Student: How does a binder grip a site where greasy side chains lie among charged ones? The target is the UPF0102 protein BCF55_1764 from Aquificaceae, and the binder is an 86-residue minibinder.

Target: MRRGSEYEEIAARYLENLGYLILAKNYHCGSGEIDIVALEGKELVFVEVKGGRDTEFGHPAERFNAKKLTRMLSCVFRFMEERSLDMPFRIDLLVVLEGRIEHYKNLGYY

Starting binder: VKSIKDLIAEAVRAALESPRSFIRQFRKFLKFLRALDDDDDDGGGGDDDDDDFIEYLLFAFYTFYNYKVRKLNKKKKKEKEKKKKQ

Predicted complex (target, then binder):
């Protein structure tokens, strides 16, 4: 029975195969967490990973209410400040399914 | 001193100075929002319109941040290309 760490490894490999550079996994900032931090060219990509049962009829819209987004952005900007980064960023969702990945870029638009 | 409008104005001014100044001001804004969640007993300010407005502000802020940083990066790239010609 495999869980978040295995899904995060699958997601990280998927991103690497697309040419992303993985900068961090399971980044914790006290007020929240980011599953994967990656770099695509000159853009930081903060990735939430879902696998298996989390996605039965999975609508990403439920993921980012105001409280969740506030906590997530706190981690995003803390990550950048700690490393003296001032780059563009986006937030992506990767859904790990049997035999495939669904990649939703730039969450916040529906 | 705790007006959401005041915090927005400070973040915009900070963005004119540098992306790092914006990051610092926006983290203050996020800290303010988290403090509002921690004050959960007061029934005066927790309706659905406030949540939608806060979500809009969060997206507007990081969209504005990305715009300013990309604009600054384009300026730096042009300046580097000029130096190579000299």

Tutor: It must cover nonpolar surface without stranding charges, here using its second and third helices. Every structure and effect on binding we discuss is computed, not measured.

Student: Evaluate the effect of the binder changes Arg34→Val + Glu55→Leu on affinity.

Tutor: Predicted affinity increases. In helix 3, Leu55 gives up glutamate's hydrogen bond to the target's Ala66 backbone but adds contact with its Phe64 and Leu69, plausibly suiting that greasy patch. In helix 2, position 34 shifts from target Thr70 to Arg71, which gains a salt bridge with binder Asp38. Credit cannot be divided, and both changes enter the working design.

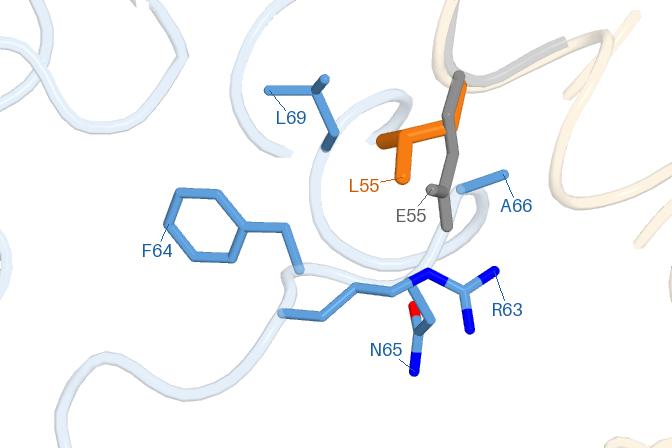
Glu55→Leu near target Phe64, Ala66 and Leu69, with the old side chain gray, the new one orange and target residues blue. In every panel, a dashed line is a polar contact in that particular model; some don't hold up in repeat predictions, and the text doesn't count them.

Student: How does Tyr62→Met + Thr63→Arg look for binding?

Tutor: Unremarkable, with predicted binding unchanged. Met62 keeps tyrosine's contacts with target Leu73 and Phe89 and adds Ile91, while Arg63 hydrogen-bonds to the target's Gly108 backbone. Binder Arg20 loses a hydrogen bond, perhaps offsetting this. The pair is set aside.

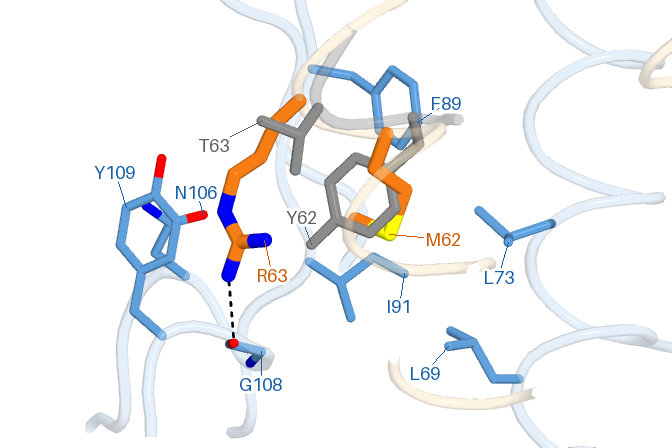
Tyr62→Met + Thr63→Arg beside target Leu73, Phe89, Ile91 and Gly108.

Student: Should I expect Asp51→Glu + Asp52→Asn to boost binding?

Tutor: No, expect no change. The longer Glu51 hydrogen-bonds to the backbone of target Ala66, to no evident benefit, and position 52 stays out of contact. Neither is kept.

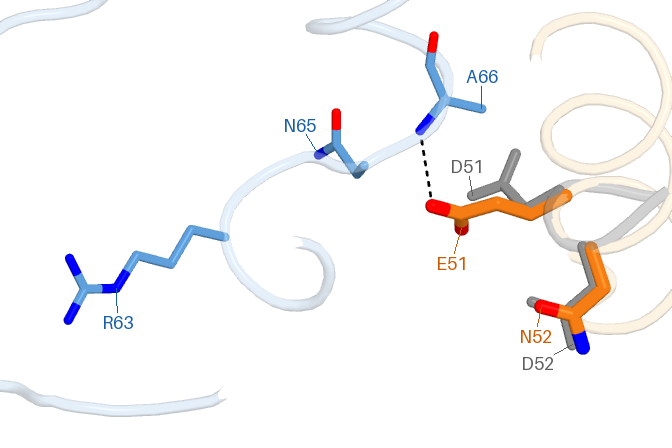
Asp51→Glu + Asp52→Asn near target Asn65 and Ala66.

Student: What would you expect from Tyr62→Leu + Asn66→Ser?

Tutor: Expect much weaker binding, with no reliable placement of the binder. Tyr62 lay against target Leu73 and Phe89, and Asn66 hydrogen-bonded to the latter's backbone. Serine may be too short for that bond, or branched leucine may fit worse than methionine. Both are dropped.

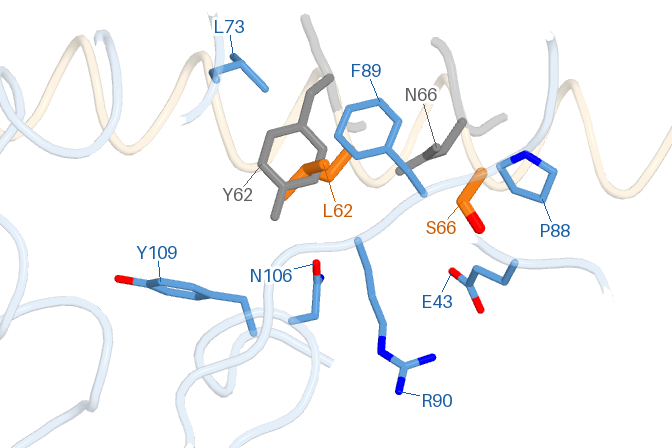
Tyr62→Leu + Asn66→Ser with target Leu73, Pro88 and Phe89.

Student: With Asp37→Phe + Asp51→Lys + Tyr62→Met + Thr63→Arg, is binding tightened or loosened?

Tutor: Tightened, by the look of the prediction, so all four stay. Asp37 touched only target Lys67, whereas Phe37 also covers Ala66 and Thr70, and binder Asp41 now pairs with that lysine. Met62 again reaches target Ile91, and Arg63 rests on target Tyr109. Those two were neutral as a pair, and Lys51 only grazes the target, so Phe37 is the likeliest contributor, though it is not isolated.

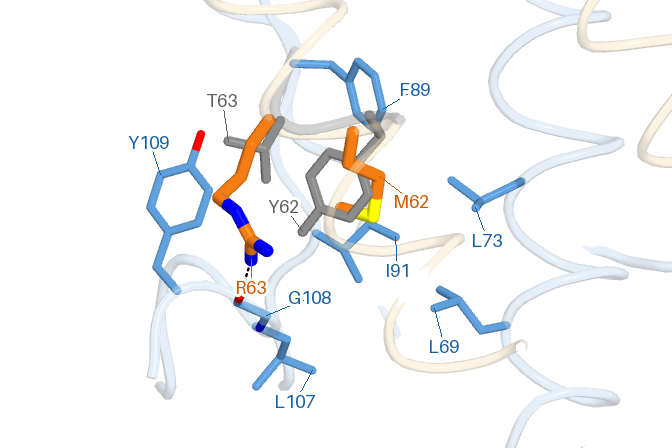
The Tyr62→Met + Thr63→Arg changes near target Leu73, Phe89, Ile91 and Tyr109.

Student: Does Arg20→Ala + Leu55→Phe + Leu58→Tyr + Phe59→Asn give better affinity than the working design has?

Tutor: No, far poorer predicted affinity. Phe55 loses target Ala66, Tyr58 trades target Thr70 for Ile91, and Asn59 leaves target Leu69, hydrogen-bonding to the Gly108 backbone instead. Ala20 loses only a glancing contact. Bulkier and more polar groups probably disturb the fit around that target leucine. None is kept.

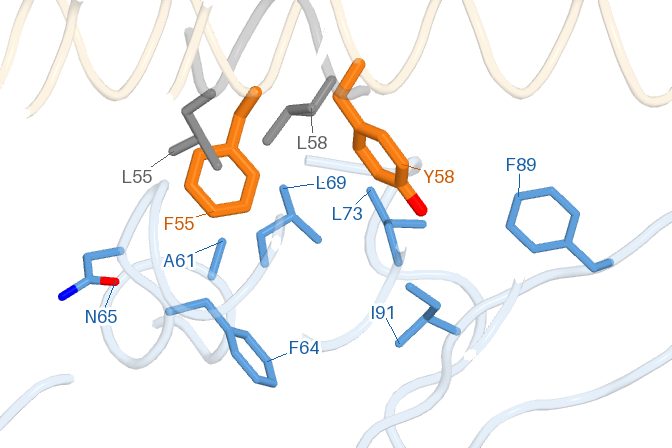
Leu55→Phe + Leu58→Tyr among target Phe64, Leu69, Leu73 and Ile91.

Student: Evaluate the effect of Phe37→Glu + Phe59→Pro.

Tutor: Predicted affinity decreases, so both are discarded. Glu37 retains only target Lys67, uncovering Ala66 and Thr70. Pro59 still touches target Leu69 and Gly108, but proline may distort helix 3, and binder Ile54 and Leu55 each lose a contact.

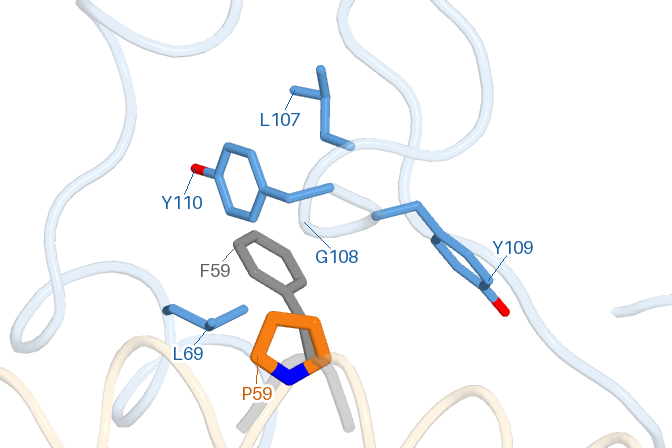
Phe59→Pro beside target Leu69 and Gly108.

Student: How does Ala60→Tyr look?

Tutor: Promising: predicted binding improves, and it is kept. Neither side chain at this helix 3 position steadily touches the target. Binder Arg20 and Leu55 gain contacts, but why is unclear.

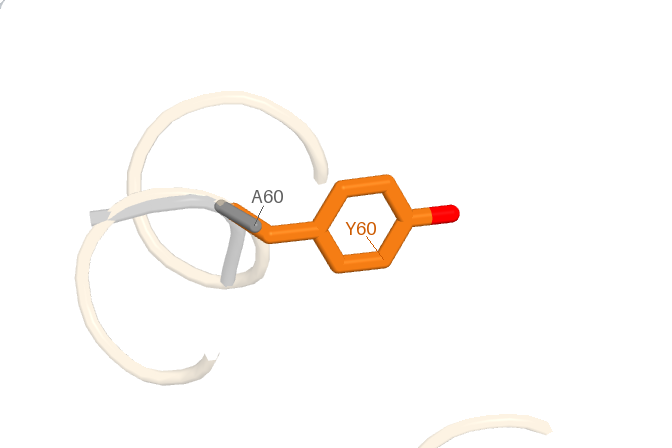
Ala60→Tyr, with no target residue near enough to draw.

Student: Should I expect Phe22→Met + Arg27→Val to boost binding?

Tutor: No, expect a decline. Both helix 2 residues lay against target Phe77, which Met22 leaves and Val27 merely brushes. Arginine's salt bridge to target Glu81 also goes. These losses apparently outweigh removing a like charge near target Arg78, so the old residues stay.

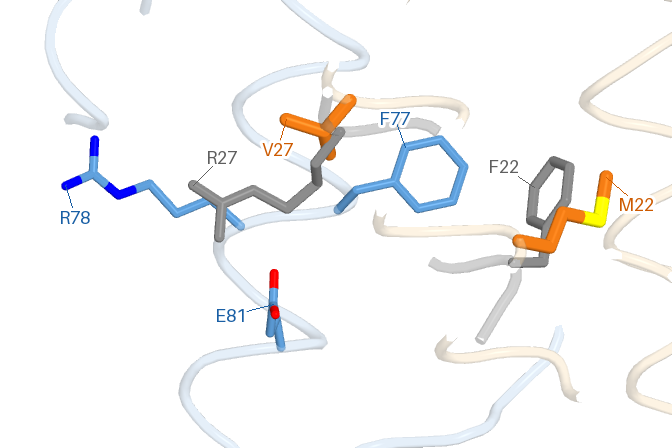
Phe22→Met + Arg27→Val near target Phe77, Arg78 and Glu81.

Student: What would you expect from Tyr65→Trp?

Tutor: Expect roughly unchanged binding. Like tyrosine, tryptophan contacts target Phe77, Met80 and Phe89 and hydrogen-bonds to the Met87 backbone, so either ring seems to serve. Tyrosine remains.

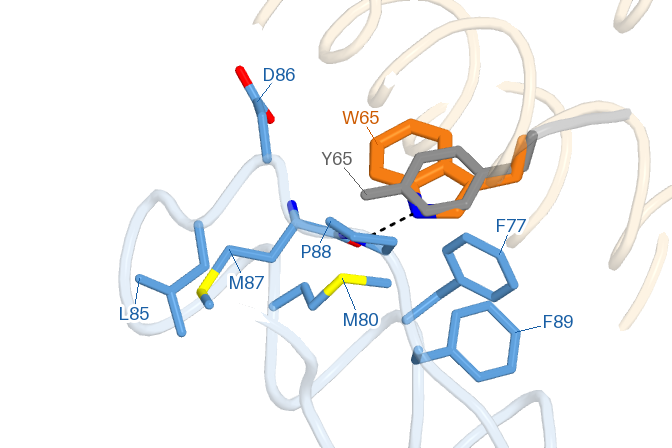
Tyr65→Trp among target Phe77, Met80, Met87 and Phe89.

Student: With Arg20→Glu + Leu58→Phe, is binding tightened or loosened?

Tutor: Greatly loosened in the prediction, and the binder shifts position. Glu20 loses arginine's contacts with target Ser84 and Asp86, and may be repelled by the aspartate. Phe58 keeps target Leu73 but exchanges Leu69 and Thr70 for Phe89, suggesting that a ring fits poorly here. Neither is kept.

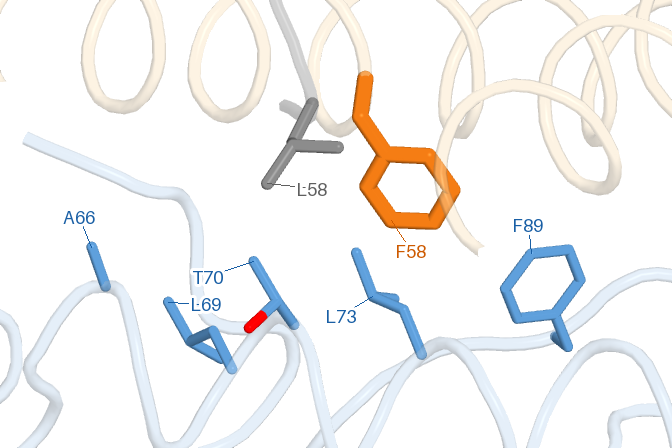
Leu58→Phe near target Leu69, Thr70, Leu73 and Phe89.

Student: Does Phe29→Leu + Phe59→Leu give better affinity than the working design has?

Tutor: Yes, better predicted affinity, and both carry forward. Position 29 has no steady target contact either way. Leu59 keeps target Leu69 and Gly108 but loses Phe64. Leucine preserves the greasy character, yet the contacts don't explain the gain.

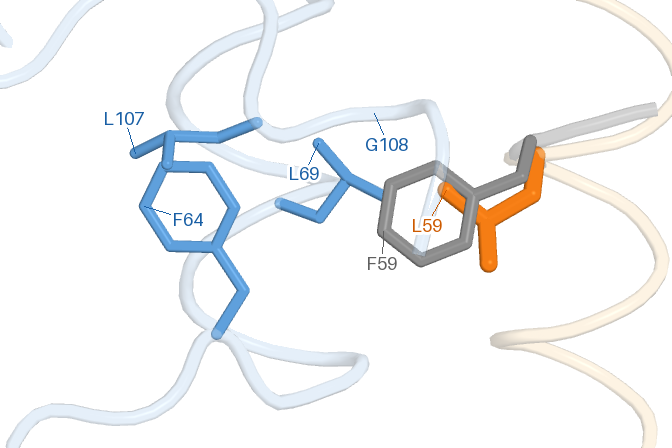
Phe59→Leu beside target Phe64, Leu69 and Gly108.

Student: Evaluate the effect of Arg63→Lys + Val69→Thr.

Tutor: No discernible effect on predicted affinity. Lys63 stays on target Tyr109 but loses the hydrogen bond to Gly108, while Thr69 keeps target Met87 and Pro88 but loses Asp86. These positions seem to tolerate similar side chains. The working design stands.

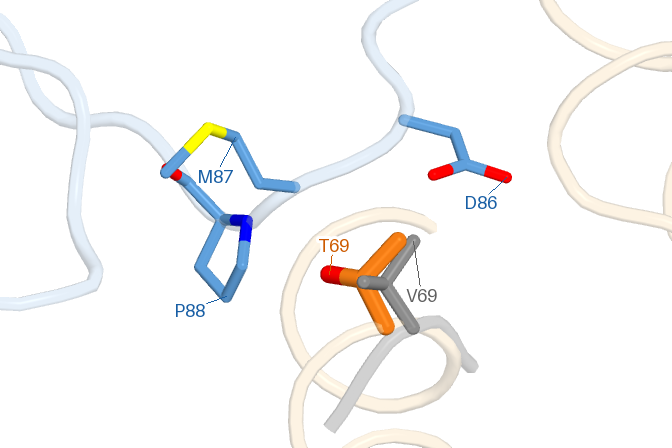
Val69→Thr against target Asp86, Met87 and Pro88.

Student: How does Tyr65→Trp look in the present working design?

Tutor: Unremarkable again, with predicted binding unchanged. The hydrogen bond to target Met87 persists, and the ring gains target Asp86 as binder Ile23 loses it. It is not adopted.

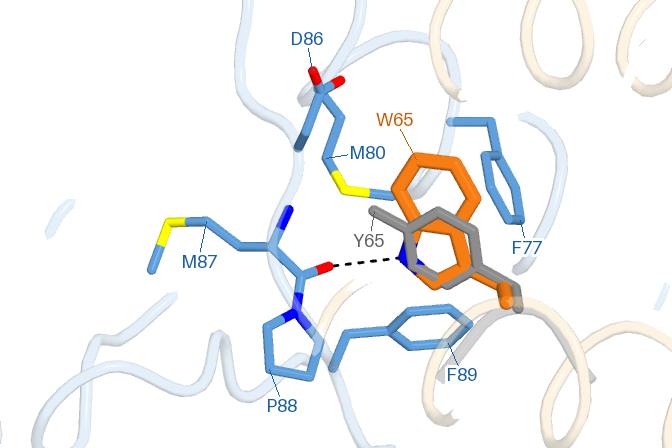
Tyr65→Trp near target Phe77, Asp86, Met87 and Phe89.

Student: Should I expect Asp42→Gly to boost binding?

Tutor: No, expect no change. This helix 2 position has no steady target contact with either residue, and aspartate stays.

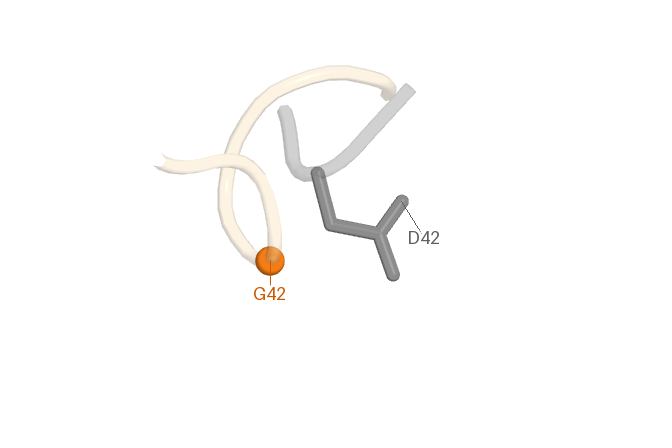
Asp42→Gly, with the old binder laid onto the new pose and no target residue close enough to draw.

Student: What would you expect from Leu7→Tyr + Tyr65→Trp?

Tutor: Expect stronger binding, probably, and both are kept. Trp65 makes the same contacts as in the earlier steps, and binder Met62 regains target Ile91. Tryptophan alone was neutral, which implicates Tyr7 or the combination. Position 7, in helix 1, has no steady target contact before or after, so any effect is presumably indirect.

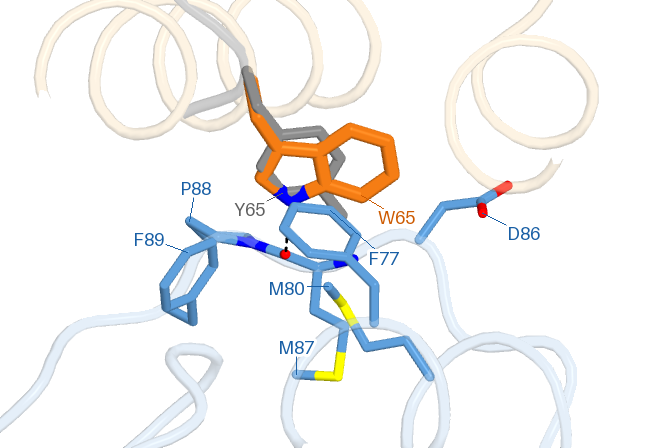
The Tyr65→Trp change beside target Phe77, Met80, Met87 and Phe89.

Student: With Leu30→Tyr, is binding tightened or loosened?

Tutor: Sharply loosened, by the look of the prediction. Leu30, in helix 2, sat on target Thr70 and Leu73. Tyrosine leaves Leu73 for Ser74 and hydrogen-bonds to target Ser31, while binder Arg27 loses target Phe77 and Arg78. The ring seems too large, and its hydrogen bond does not compensate. Leucine stays.

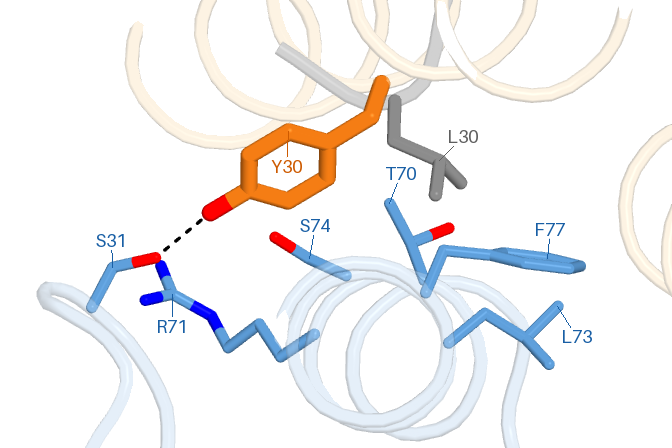
Leu30→Tyr among target Ser31, Thr70, Leu73 and Ser74.

Student: Does Ala35→Lys + Asp47→Ser give better affinity than the working design has?

Tutor: No, about equal predicted affinity. Position 35 in helix 2 and position 47 in a loop lack steady target contacts before and after. Neither change is kept.

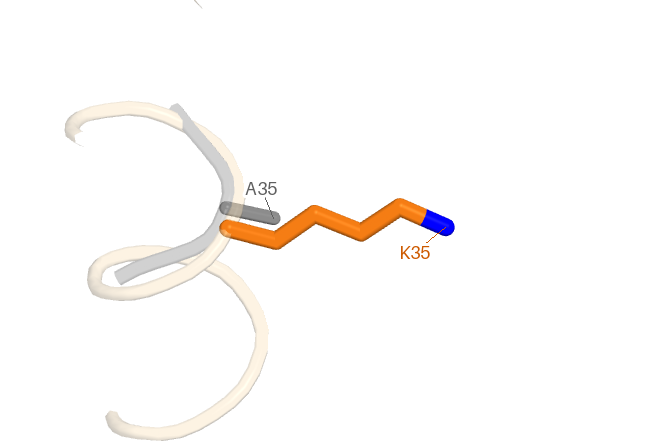
Ala35→Lys, with no target residue near enough to draw.

Student: Which design comes out best?

Tutor: The working design formed by adding Leu7→Tyr + Tyr65→Trp. It is predicted to bind far better than the start, with a confidently modelled interface.

Its sequence: VKSIKDYIAEAVRAALESPRSFIRQFRKLLKFLVALFDDDDDGGGGDDDDKDFILYLLLYFMRFWNYKVRKLNKKKKKEKEKKKKQ

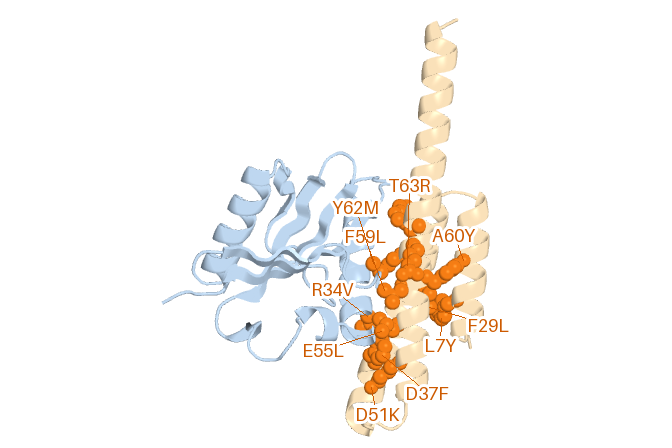
The whole final complex, with the target pale blue, the binder pale orange and side chains differing from the start as orange spheres.

Student: So what does this target want from a binder?

Tutor: The predictions favor nonpolar cover for the target helix running from Ala66 to Phe77. That means leucines at binder positions 30, 55, 58 and 59, and phenylalanines at 22 and 37. Toward target Phe89, they accept methionine or tyrosine at 62, and tyrosine or tryptophan at 65.

They also favor keeping the polar links: binder residue 65 and Asn66 to the target backbone, and salt bridges from binder Arg27, Asp38, Asp41 and Arg70 to target Glu81, Arg71, Lys67 and Glu43, respectively. Several of these are never varied.

The clearest thing to avoid is tyrosine at 30. Rings at 58, asparagine or proline at 59, glutamate at 20 or 37, and shortening Arg27 or Asn66 also look unfavorable, though each appears only alongside other changes. An added hydrogen bond is no reason to give up a snug nonpolar fit.